# Varying a minibinder against an IrrE N-terminal-like domain protein

The target was an IrrE N-terminal-like domain-containing protein from Selenomonas.

Target sequence: MSPRECAIKLMRRCNSNDPFTIARALDVILIYCTLIDLNGFYQYHKRNHIIYLSEELEEYAARFVLAHELGHMQMHRSMNTVFMDTKTFNPHSRFERQANTFAVELLLPDDLLREYPDCSIYQLAASFGVPSEFVGLKG

Starting binder sequence: PSDQEEVVMIYREILKEAMKEEEPDDKAYVLRVLIAALLQFVHENEIKDKKIQELVKKGREYNKSGNEVPFEEYIKLNKELLDVLEKEVKK

All structures were computer models, and the effects on binding were predicted from their interfaces rather than measured.

## 1. Y29V/Q40T

We begin with binder mutant Y29V/Q40T, which scored below the start, so the start remained the working design. Y29 had lain against target F89 and F95 and hydrogen-bonded to E96, while Q40 had bonded to the target backbone at T34 and I36. The mutant could not be placed reliably on the target, perhaps because the shorter side chains lacked that reach.

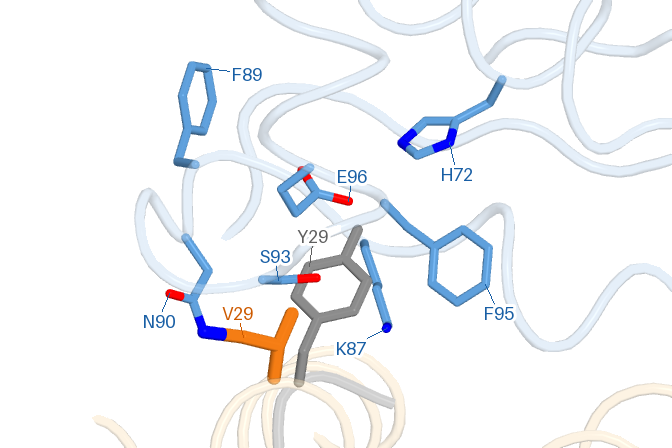
Y29V is shown with the old side chain gray, the new one orange and target residues, including F89, F95 and E96, blue. Dashes in these pictures mark polar contacts in a single prediction; a bond that most other predictions lack is treated as absent in the text.

## 2. Y29T/E44H

With Y29T/E44H, predicted affinity fell. Again, no dependable model of the complex emerged. E44 had only grazed target C33 and T34, so losing the tyrosine's ring and hydrogen bond seemed the likelier cause. Neither change was kept.

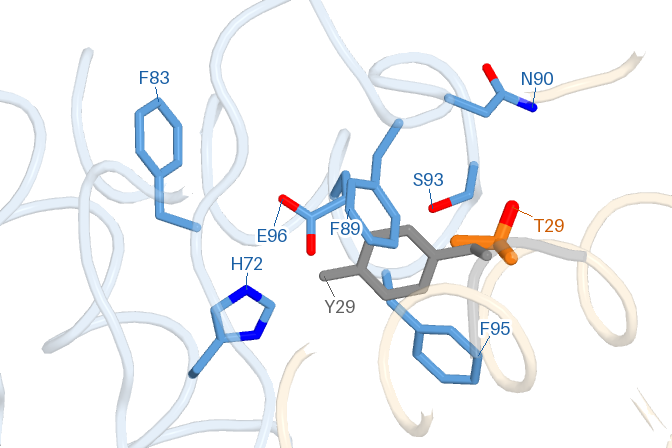
Y29T appears beside target F89, S93, F95 and E96.

## 3. D3G/D25N

D3G/D25N left predicted affinity about the same. Glycine gave up the salt bridge from D3 to target K46, while N25, like the aspartate before it, only skirted target N90 and S93. The bridge appeared dispensable in this setting, and the working design stood.

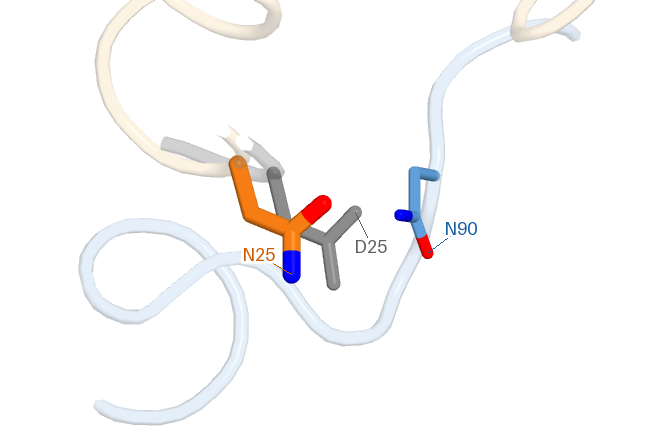
D25N is drawn with target N90.

## 4. V30R/G66L

The predicted effect of V30R/G66L was positive, and it became the working design. In helix 2, position 30 traded contact with target F95 for M79, which binder Y29 now reached too. Arginine's long hydrocarbon stem may suit that methionine. In a binder loop, L66 merely brushed target K87 and T88, though its contribution could not be separated.

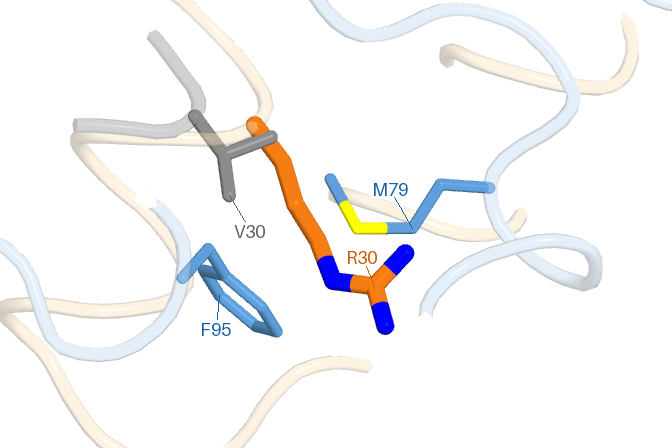
V30R is shown with target M79 and F95.

## 5. D26G/A37L

Next came D26G/A37L, which was expected to reduce affinity and was dropped. L37 reached target F41 and V82, as alanine had not, but G26 lost the salt bridge to target R94 and most contact with F95. Binder V33 and N63 also lost their respective contacts with target F83 and F89. These losses, or glycine's tendency to loosen helices, may have outweighed the gain.

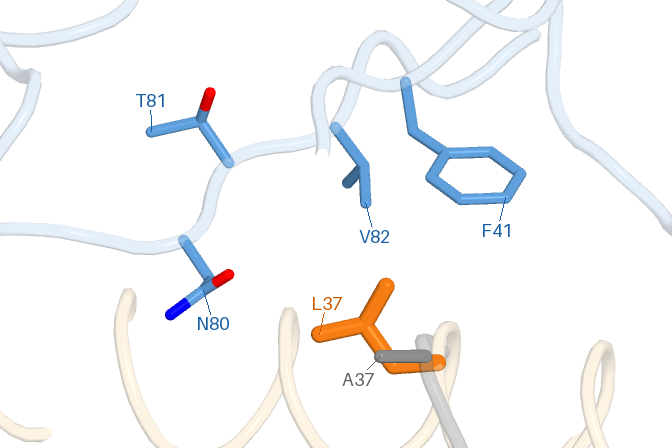
A37L appears with target F41, T81 and V82.

## 6. V7Y/I10E

Predicted affinity rose with V7Y/I10E, and both changes joined the working design. These helix 1 positions had scarcely reached target H45. Now Y7 rested against it and hydrogen-bonded to target Q43, while binder E10 and D3 both bonded to H45. Polar groups seemed to suit this patch better than plain hydrocarbon.

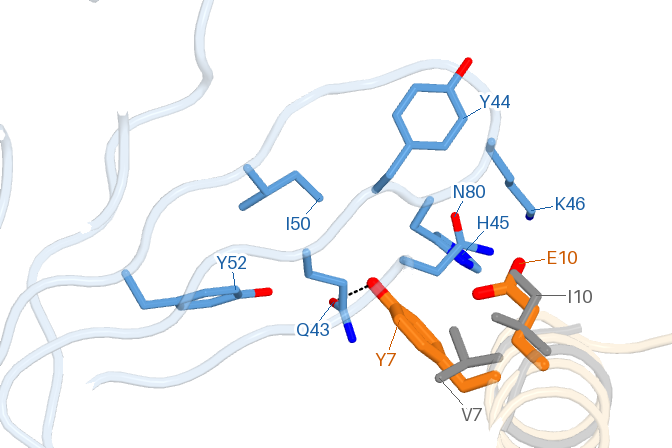
V7Y/I10E is shown near target Q43, H45 and K46.

## 7. Y7F/A36V

Y7F/A36V scored below the working design and was set aside. F7 still lay against target Q43 and H45 but lacked the hydroxyl that had bonded to Q43. V36 met target L38, as alanine had. The missing bond was a plausible cause, although valine is also less favorable in a helix.

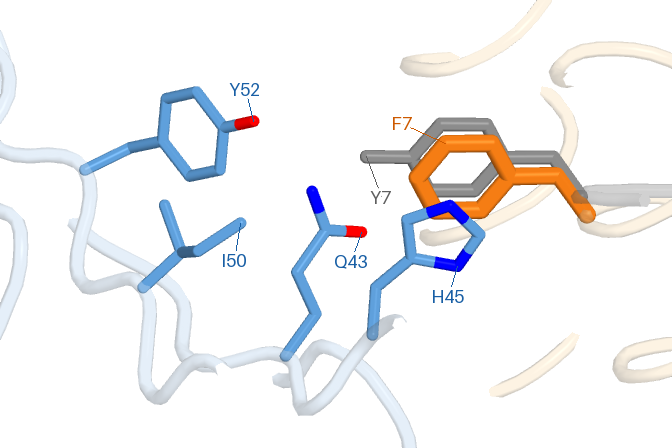
Y7F is drawn with target Q43, H45, I50 and Y52.

## 8. M19K/A36F

For M19K/A36F, the predicted effect was neutral, leaving the working design unchanged. Position 19 made no lasting target contact either way. F36 kept alanine's contact with target L38 and added D37 and F83, so there was apparently room for a ring, but no evident benefit.

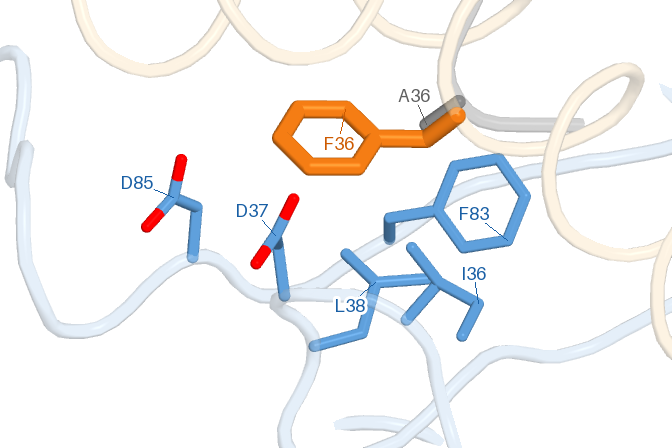
A36F appears beside target D37, L38 and F83.

## 9. D3L/V33M

Predicted affinity fell for D3L/V33M, and it was not kept. Leucine could not reproduce D3's hydrogen bond to target H45 or its salt bridge to K46. Position 33 switched from target T81 to F89. Either the lost polar bonds or methionine's extra length could have been responsible.

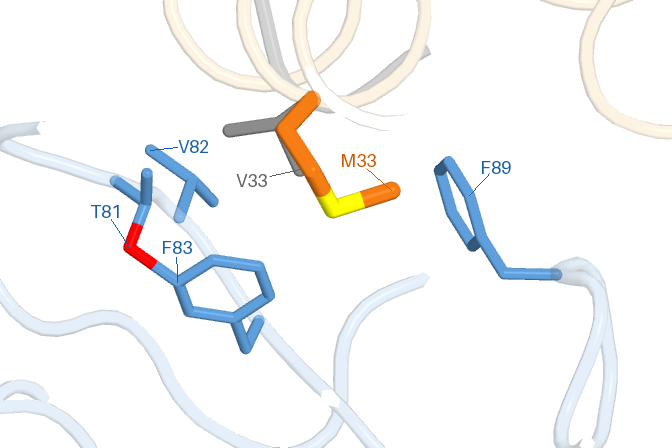
V33M is shown among target T81, V82, F83 and F89.

## 10. V33S/E44L

V33S/E44L was expected to enhance affinity greatly and became the working design. L44 settled against target Y52, offering the ring a nonpolar partner where glutamate had made no stable contact. The small S33 left target T81 and only grazed N80 and V82. Binder Q40 shifted from target T34 and L35 toward I36 and L38, suggesting that the pair let helix 2 sit differently.

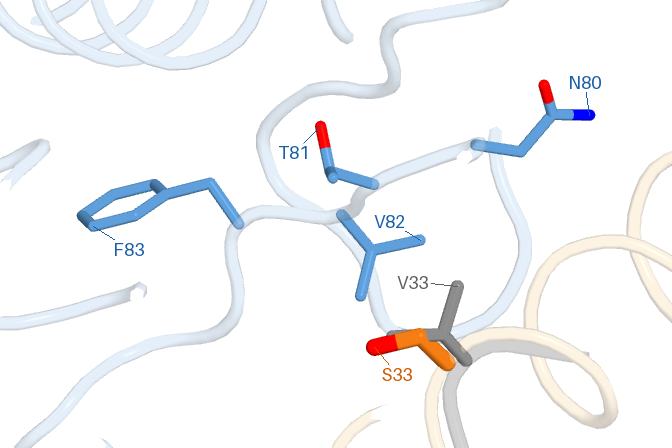
V33S is drawn with target N80, T81, V82 and F83.

## 11. E10I/R60K

The predicted effect of E10I/R60K was strongly negative, and the working design stood. Isoleucine lost E10's hydrogen bond to target H45, and binder D3 lost its bond there too. In helix 3, K60 still touched target I36 but lacked arginine's salt bridge to D37. Positive charge alone apparently did not preserve that pairing.

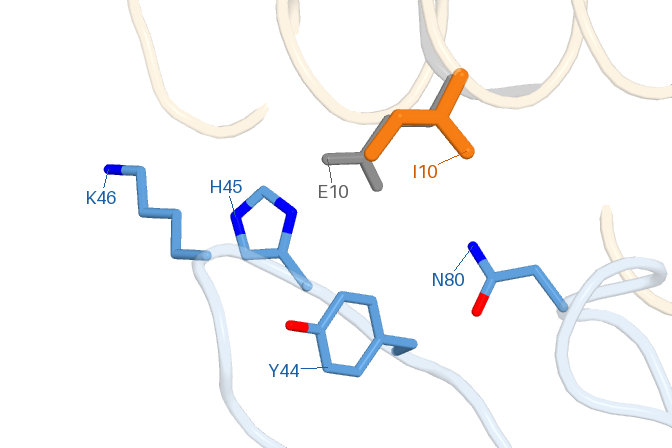
E10I appears near target Y44, H45 and N80.

## 12. Y11R/R30T

Y11R/R30T scored far below the working design and was discarded. R11 lost the tyrosine's hydrogen bond to target Q43, while T30, probably too short, no longer reached target M79. Binder D3 and E10 also loosened their hold on target H45, so the disruption seemed to spread beyond the changed positions.

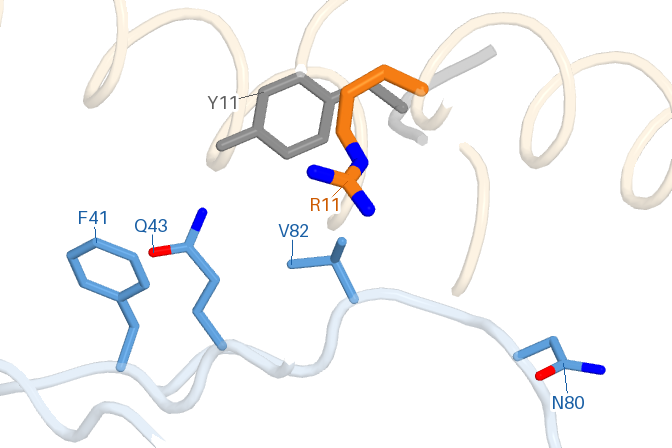
Y11R is shown with target F41, Q43, N80 and V82.

## 13. L44N/R60L

With L44N/R60L, predicted affinity fell sharply, and neither change was retained. Polar N44 hardly reached target Y52, where leucine had rested. L60 lost arginine's salt bridge to target D37 and most of its contact with I36. Each change removed a chemically well-matched pairing, so both may have contributed.

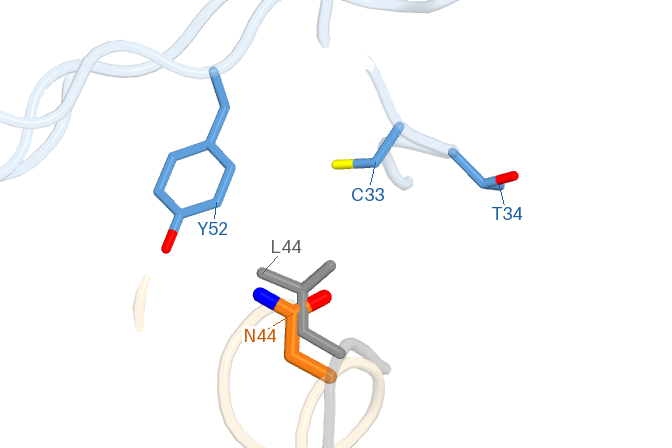
L44N is drawn beside target C33, T34 and Y52.

## 14. E6D/Q40Y

E6D/Q40Y was expected to reduce affinity greatly and was not adopted. Yet D6 kept the salt bridge to target K46, and Y40 kept the backbone bond to target I36 while adding L35. These contacts did not explain the result. The bulky ring may have displaced helix 2, where binder D26, R32 and H43 each lost some packing.

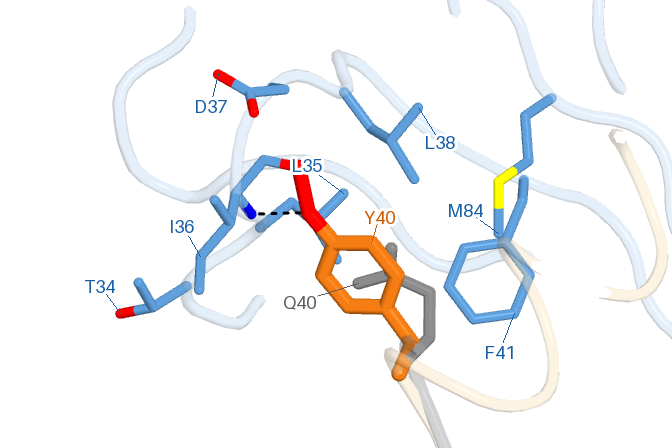
Q40Y appears among target L35, I36, L38 and F41.

## 15. E10R/R32Y

For E10R/R32Y, the predicted effect was negative, so the working design stayed. R10 exchanged glutamate's bond to target H45 for one to the Y44 backbone, bringing positive charge near K46. Y32 lost arginine's contact with target F89. The new hydrogen bond apparently did not compensate.

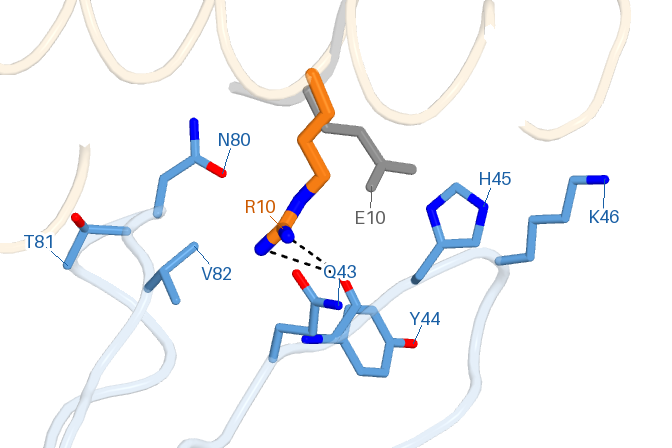
E10R is shown near target Y44, H45 and K46.

## 16. E10L/I14V

E10L/I14V scored below the working design and was not kept. Leucine could not hydrogen-bond to target H45, and position 14 moved from target N80 to T81. Although the changes came together, the result fitted a preference for glutamate over isoleucine, arginine or leucine at position 10.

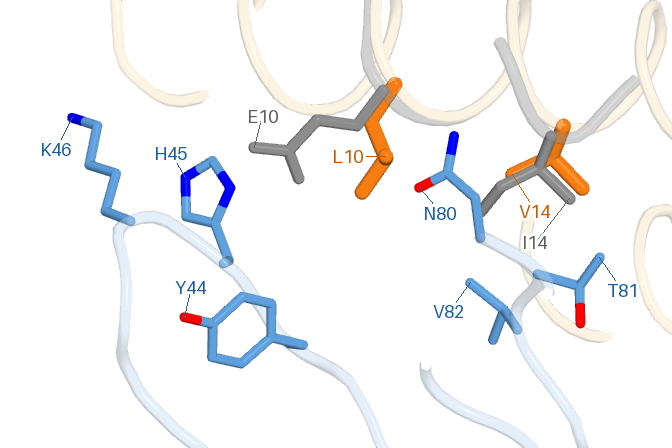
E10L/I14V is drawn with target H45, N80 and T81.

## What the predictions favored

The best design overall was mutant 10, carrying V7Y/I10E/V30R/V33S/E44L/G66L, with predicted affinity far above the start.

Final binder sequence: PSDQEEYVMEYREILKEAMKEEEPDDKAYRLRSLIAALLQFVHLNEIKDKKIQELVKKGREYNKSLNEVPFEEYIKLNKELLDVLEKEVKK

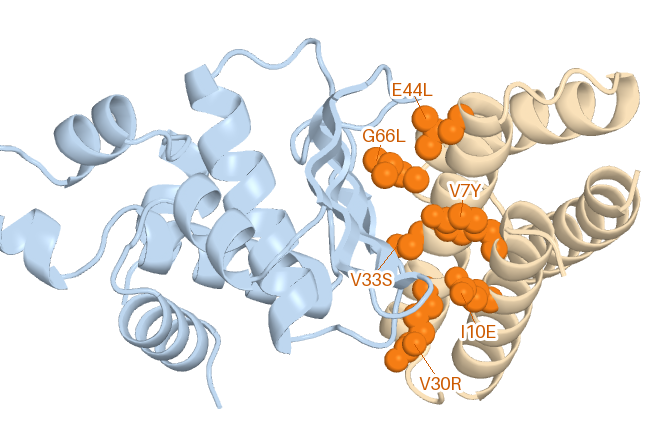
The final complex shows the target in pale blue and the binder in pale orange, with side chains differing from the start as orange spheres.

So what did this target want? From binder helix 1, the predictions favored polar partners for target Q43 and H45: glutamate at 10 and tyrosines at 7 and 11. In the final model, Y11 supplied the bond to Q43, while Y7 rested against H45.

Along helix 2, they favored acidic D26 opposite target R94, aromatic Y29 against target F95 and E96, and long R30 and R32 beside target M79 and F89. Further along came a small serine at 33, glutamine at 40 bonding to the target backbone, and nonpolar L44 against target Y52. From helix 3, R60 paired with target D37.

Because changes came in pairs, these individual preferences remained inferences. Taken together, the predictions argued against shortening binder Y29 or R30, replacing E10 or R60, putting a polar residue at 44 or a bulky ring at 40, and trading a well-placed polar bond for extra nonpolar contact.